Side-chain substitutions in a nanobody against a Desulfatibacillum OB-fold protein

The target is a nucleic acid binding OB-fold protein (tRNA/helicase-type) from Desulfatibacillum, or possibly one domain of it: MEPEVWEKGCMESDRIRWCEDGRYVKACGRVIIIHTPPTKSGKRVMFITLEDARGLFDVTVFENVSKRCAKIVLSQTVLVVEGVVNRFGLRGVSILARNIRASRRAND

The starting binder is a 113-residue nanobody: DVQLQASGGGSVQAGGSLRLSCVASQNIPFPYESGWYRQVPGSQRERVALIRLGRITYAGSVEGRFTISRDNAKNSIYLQMNNLKPEDSAVYYCRAVDDEIYWGQGTQVTVSS

This is the structural model for those sequences.
């Protein structure tokens, strides 16, 4: 694993897993999976699985954010995500993205 | 400003039924996540029932007795609670997730022997 990649000030995935519901976090990871299931409302929701040195974490991107960031998400290897932790079920955790950008150190 | 209003709580005898309702003050599409949680004073809120990505899950303690449902036309979710037990007594909260996390204020359910 190359040591140069991680954006400063990001919380690691194994710590995000234990964050309280509603906490604002910043995270950085390599894109593994992007999924856009159909919804009954017609609104688009994008789910992104990212990987950092500690493991995987999930990001949920609603239409208002995805309209601004879809090109970046689809074209870049490493993303920086800021948003709010959503806890669901027994162990489900996702970041509800408020902003997504390319990592300046890892993508070029 | 979006608010969730939970209602339908009350007092019932064990074995009884109640139906909780949760109405959003503005149109919130519930295409991602909605659910019911409950809390006894001094404890953490626990998940009771969840609709997420079209899938429904329940806490083991209520499965078979409680049913969550959604009525998009009324911008509402419901919790039908049957065969209530004293351990179901709690404040019940609805929760919805869209581009924000929304909580209702809660409605008290009290089940007596």
């Amino acid at each position: 694993m190359e040591p140069e990649v991680w954006e400063k000030g990001c919380m690691e995935s194994d710590r995000i897993r234990w964050c309280e519901d509603g906490r604002y976090v910043k995270a950085c990871g390599r894109v593994i999976i992007i999924h856009t299931p159909p919804t009954k409302s017609g609104k688009r929701v994008m789910f992104i699985t990212l990987e950092d040195a500690r493991g995987l974490f999930d990001v949920t991107v609603f239409e208002n954010v995805s309209k601004r960031c879809a090109k970046i998400v689809l074209s870049q290897t490493v993303l920086v995500v800021e948003g709010v932790v959503n806890r669901f079920g027994l162990r489900g955790v996702s970041i509800l993205a408020r902003n997504i950008r390319a990592s300046r150190r890892a993508n070029d | 400003d979006v608010q969730l209003q939970a209602s339908g709580g009350g007092s019932v005898q064990a074995g009884g039924s109640l139906r909780l309702s949760c109405v959003a003050s503005q149109n919130i599409p519930f295409p991602y996540e909605s659910g019911w949680y409950r809390q006894v004073p001094g404890s953490q809120r626990e998940r009771v029932a969840l609709i997420r990505l079209g899938r429904i899950t329940y806490a083991g303690s209520v499965e078979g007795r409680f049913t969550i449902s959604r009525d998009n036309a009324k911008n509402s979710i419901y919790l039908q609670m049957n065969n209530l037990k004293p351990e179901d007594s709690a404040v019940y909260y609805c929760r919805a997730v869209d581009d924000e996390i929304y909580w209702g204020q809660g409605t008290q359910v009290t089940v007596s022997s």

The site lies mostly on the target's strands, where F47, F62, F88 and L96 offer hydrophobic surface alongside polar T60 and N86. Target D21, K43 and R98 supply charges, and a loop carries G89 and L90. Numbering is sequential along each chain, with no antibody scheme, and from here on residues are the binder's unless marked as the target's. Nothing here has been assayed, so every structure and every change in binding is a model's prediction. Each variant is made from the best design so far, called the parent.

If you make V97Y+D99M+I101T in the starting binder, predicted binding goes down. In the parent's CDR3, V97 and I101 rest on target L96, while D99 lies against target F62 and forms a backbone hydrogen bond with target R98. The variant cannot be placed reliably on the target. Disturbed packing around target L96 is plausible, but no single substitution can be blamed.

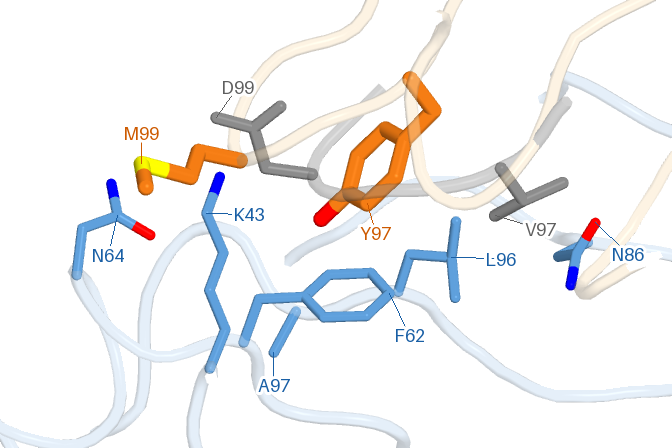
D99M and V97Y near target F62, N64 and L96, with old side chains gray, new ones orange and target residues blue. Each close-up shows one of several predicted models, with close polar atoms joined by dashes; the text goes by what most predictions agree on, which may be fewer bonds.

According to the prediction, the R52T variant binds worse than the parent. R52 in CDR2 lies against target F88, and arginine's long chain and flat, charged tip generally suit an aromatic ring. Threonine may be too short to replace it, though the modelled complex is too uncertain to confirm that.

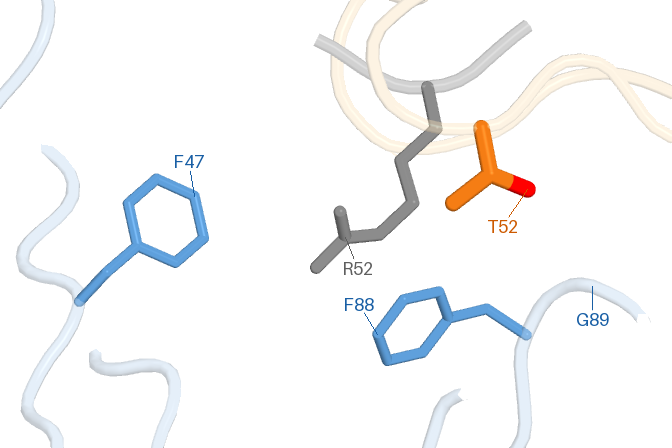
R52T with target F47, F88 and G89.

Owing to D99E, the complex is predicted to strengthen. Glutamate keeps the contact with target F62 and the backbone hydrogen bond to target R98, and also reaches target N64. The charge is unchanged, so the extra methylene probably helps by extending the side chain's reach. This variant becomes the parent.

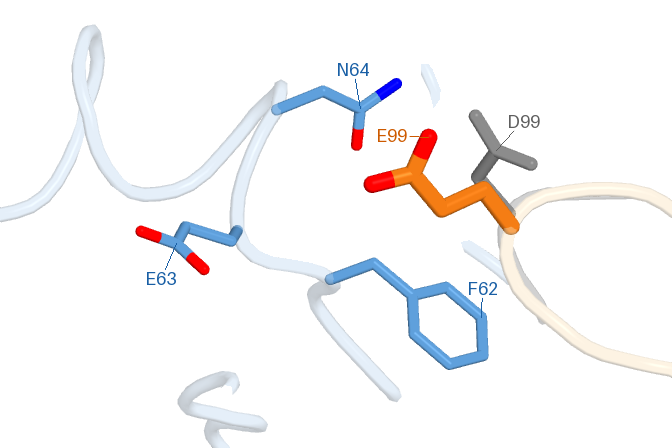
D99E with target F62, E63 and N64.

The R52S variant should, by the model's estimate, bind less tightly than the parent. Serine gives up arginine's contact with target F88 and finds no stable partner. E33 now touches that ring, and framework R47 gains a hydrogen bond to the backbone of target L90, but these apparently do not compensate.

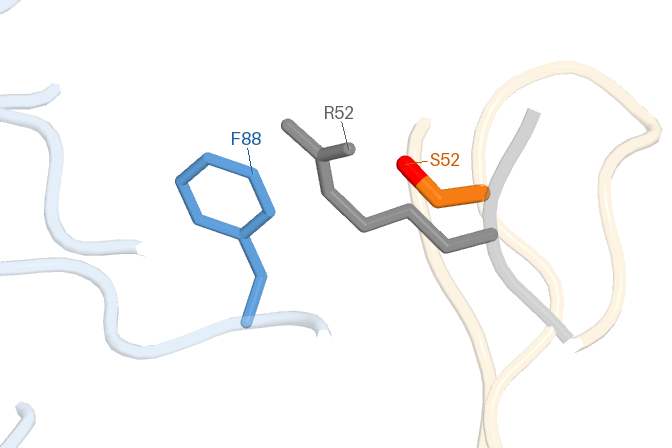
R52S with target F88.

R52L+V97A+D98Q likely disfavors complex formation, and the predicted loss is large. In the parent, R52 meets target F88, V97 only grazes target F62, N86 and L96, and D98 forms a salt bridge with target K43. Neutral glutamine cannot keep that ion pair, but with three changes and no dependable structure, the cause stays open.

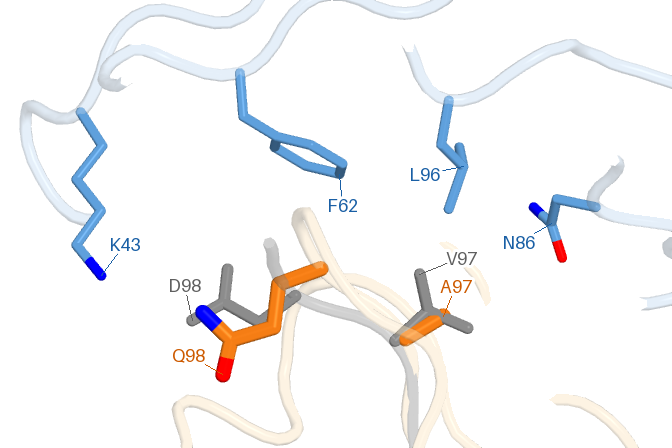
D98Q and V97A overlaid on the parent's pose, with target K43, F62, N86 and L96.

If you make F30L+Y32R+I101P, computed binding drops sharply. In the parent's CDR1, F30 touches target S41 and Y32 sits against target F47, T60 and F62, while I101 in CDR3 covers target L96. The variant has no trustworthy placement. Arginine would bring charge to a largely hydrophobic patch and proline could distort CDR3, but neither effect is isolated.

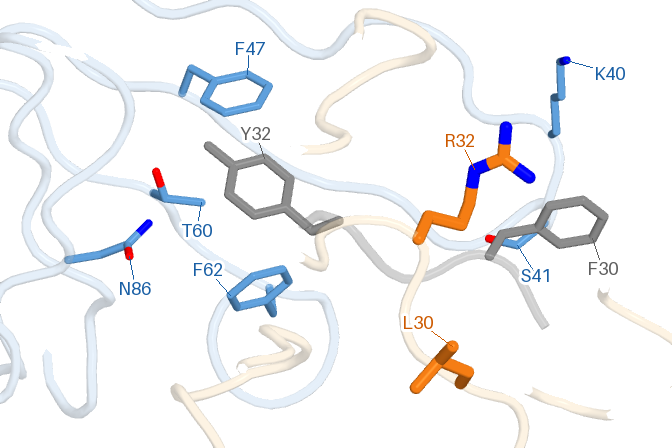
Y32R and F30L overlaid on the parent's pose, with target S41, F47, T60 and F62.

According to the prediction, the I101L variant binds about as well as the parent. Leucine contacts target L96 as isoleucine does, suggesting that either shape serves at this size. The hydrogen bond from R95 to target N86 disappears without an evident net cost. The parent keeps I101.

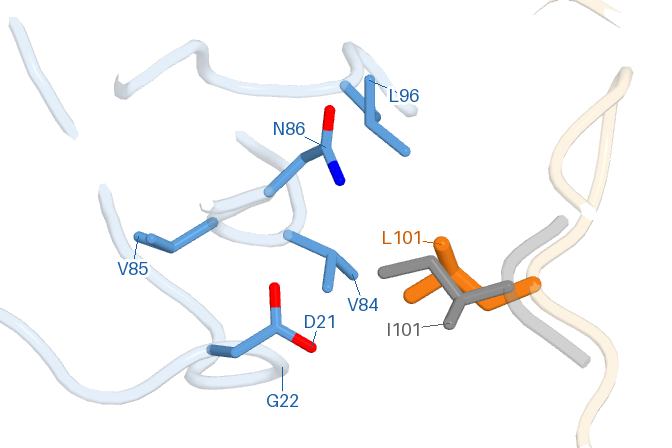
I101L with target V84, N86 and L96.

Owing to R95W, the modelled complex weakens greatly. R95 in CDR3 makes a salt bridge with target D21 and a hydrogen bond to target N86. Tryptophan is bulky and uncharged, and the variant finds no convincing binding position. Since the hydrogen bond seems dispensable in I101L, the lost ion pair or crowding by the ring is the likelier explanation.

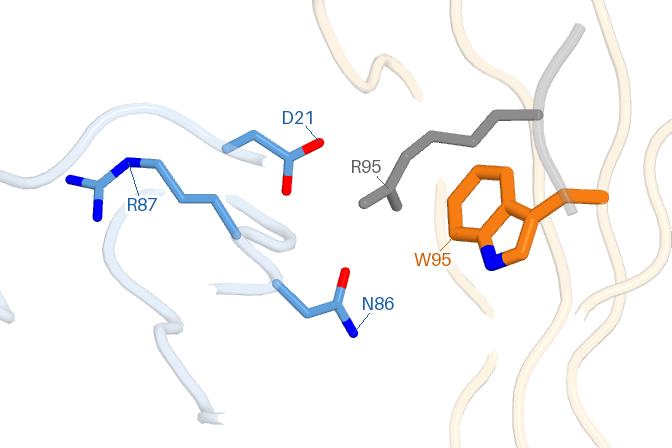
R95W with target D21, N86 and R87.

The D98F variant is expected to bind far more tightly than the parent. The salt bridge with target K43 gives way to packing against both K43 and F62 of the target, and V97 settles onto target L96. A ring against lysine's hydrocarbon stem and another aromatic plausibly gains more than an ion pair competing with water. D98F is carried forward alongside D99E.

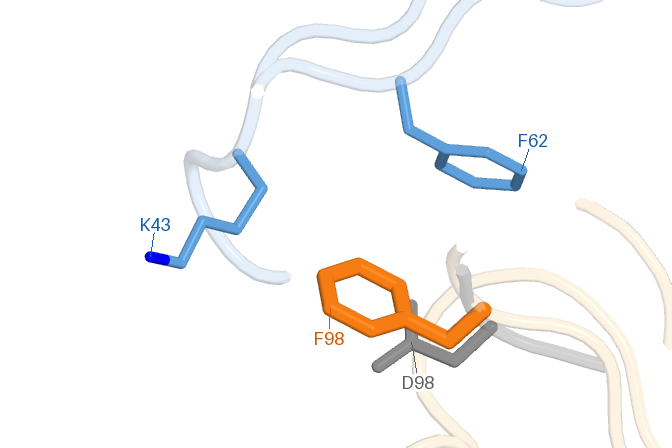
D98F with target K43 and F62.

R52Y likely disfavors complex formation, going by the prediction. Tyrosine lies against target F88 just as arginine does, so the contacts do not explain the loss. Arginine's positive charge may matter, which would also fit the threonine and serine results.

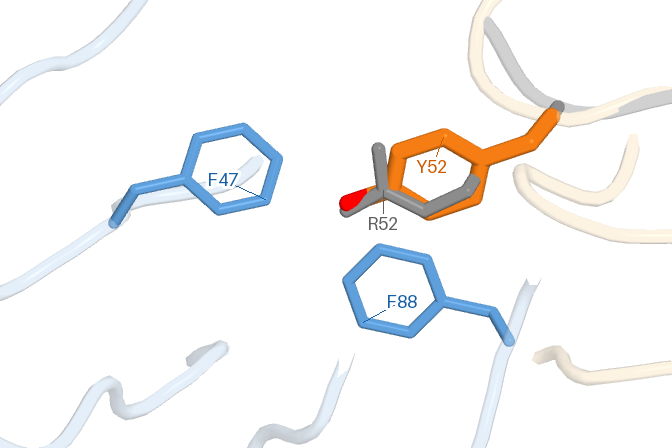
R52Y with target F47 and F88.

If you make R95W+V97M+E99V, predicted binding falls steeply. The parent uses R95 against target D21 and N86, V97 against target F62 and L96, and E99 against target F62 and N64. No reliable arrangement emerges for the variant. R95W is very damaging alone and could account for this, so little can be said about the other two substitutions.

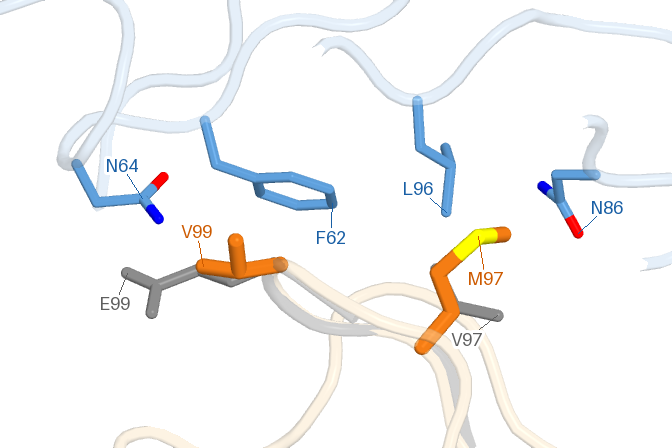
E99V and V97M overlaid on the parent's pose, with target F62, N64, N86 and L96.

According to the prediction, the Y32F+L50D+R52Y variant binds better than the parent. F32 keeps tyrosine's contacts with target V45, F47 and F62 and adds target T60. In CDR2, position 50 trades packing against target F88 for a hydrogen bond to the backbone of target G89, while Y52 maintains contact with target F88. Elsewhere, T57 comes to rest on target G89 and L90, and F98 leaves target K43.

Phenylalanine may suit the hydrophobic patch, and aspartate the loop's available backbone. Since R52Y alone is unfavorable, the gain presumably comes from one or both of the others, or from the combination. All three enter the new parent.

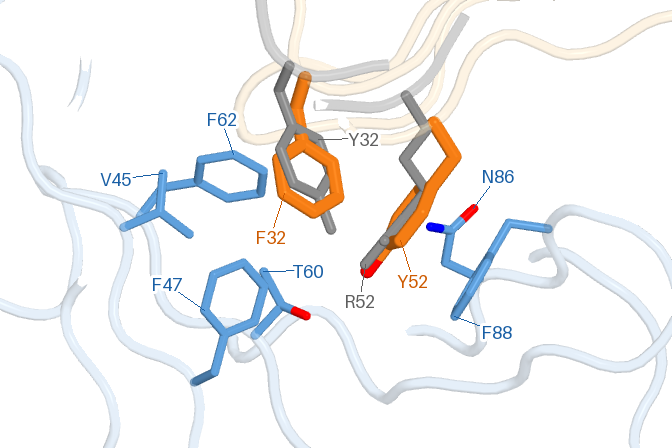
Y32F and R52Y with target V45, F47, T60, F62 and F88.

Owing to I101V, the complex is predicted to weaken. Valine is one carbon smaller and only brushes target L96, and E100 loses its salt bridge with target R98. F30 and F98 gain contacts with target K40 and K43 respectively, and E99 gains a hydrogen bond to the backbone of target N64, but these seem insufficient to offset the losses.

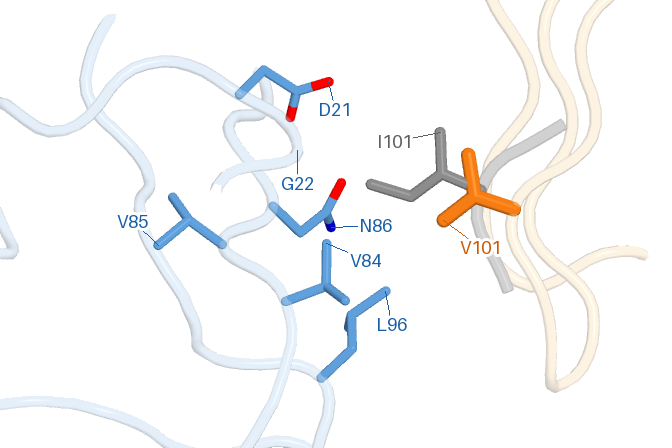
I101V with target V84, N86 and L96.

The E33Q variant should bind about as well as the parent, as modelled. Glutamine preserves this CDR1 position's hydrogen bond to target N86 and adds one to the backbone of target R87. The negative charge thus appears unnecessary, and the added bond brings no clear benefit. E33 stays.

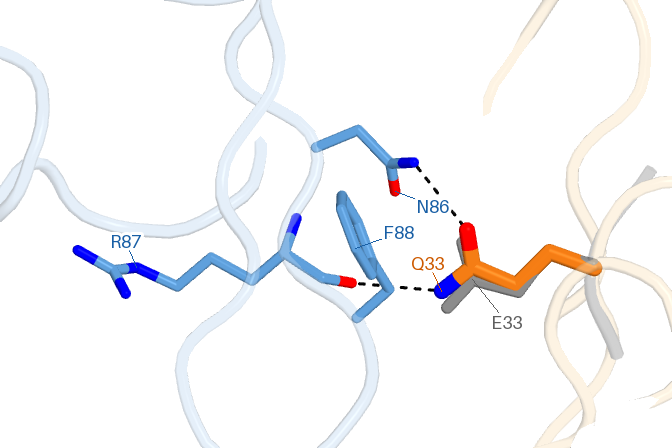
E33Q with target N86, R87 and F88.

F30Y is predicted to disfavor complex formation. F30 has no consistent partner in this parent, whereas tyrosine meets target K40 and S41. Meanwhile F32 loses target V45, so the new contacts may come at the price of shifting CDR1 away from more useful packing.

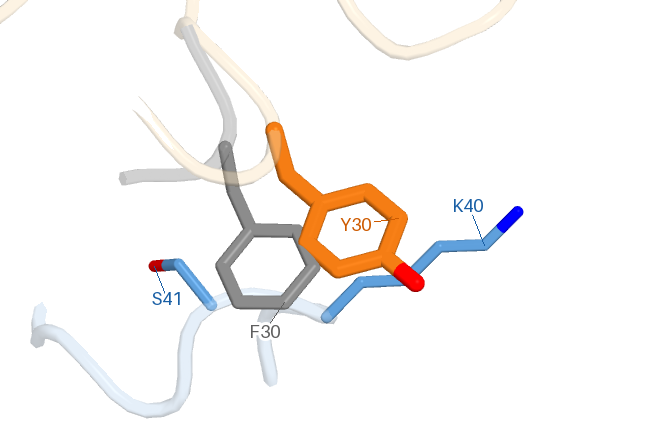
F30Y with target K40 and S41.

If you make I101G, computed binding goes down a long way. Glycine removes the side chain that covers target L96, and the binder can no longer be placed with confidence. This fits a size trend, with leucine tolerated and valine worse, although a more flexible CDR3 could also contribute.

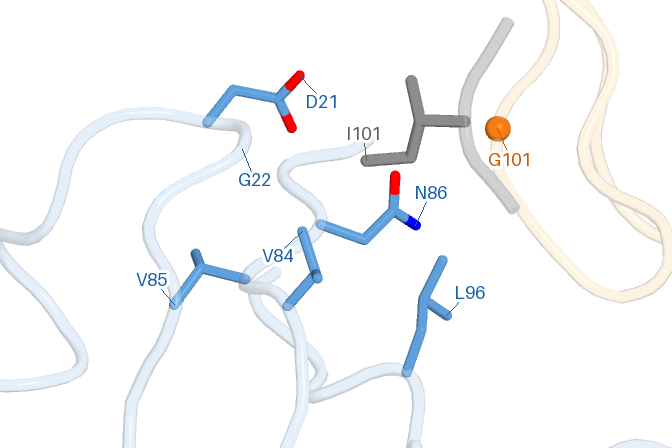
I101G with target V84, N86 and L96.

The best design overall carries Y32F+L50D+R52Y+D98F+D99E and is predicted to bind far better than the starting nanobody: DVQLQASGGGSVQAGGSLRLSCVASQNIPFPFESGWYRQVPGSQRERVADIYLGRITYAGSVEGRFTISRDNAKNSIYLQMNNLKPEDSAVYYCRAVFEEIYWGQGTQVTVSS

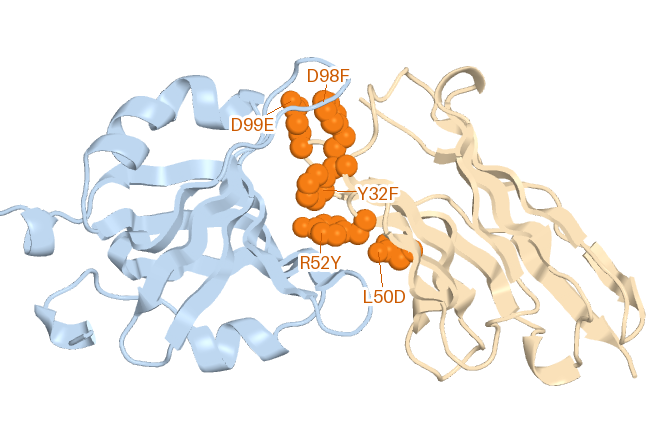
The final complex, with the target pale blue, the binder pale orange and side chains that differ from the start as orange spheres.

The predictions favor a binder that covers this target's hydrophobic strands. That means an aromatic at 32 against target V45, F47, T60 and F62, supported by L53 and V97, and isoleucine or leucine at 101 against target L96. Glutamate at 99 is preferred to aspartate and reaches target N64. Phenylalanine at 98 gives the largest gain of any single substitution, although it has no clear contact in the final complex.

Among polar contacts, the predictions favor keeping arginine at 95 opposite target D21, with either glutamate or glutamine at 33 for target N86. E100 pairs with target R98, though it is never varied. Target F88 appears to need a large partner at 52: arginine is preferred when only that position changes, and tyrosine is accepted together with F32 and D50. R47, D50 and T57 engage the target loop at G89 and L90. The changes to avoid are shrinking 52 or 101, putting tryptophan at 95, and putting tyrosine at 30, where new contacts still leave predicted binding weaker.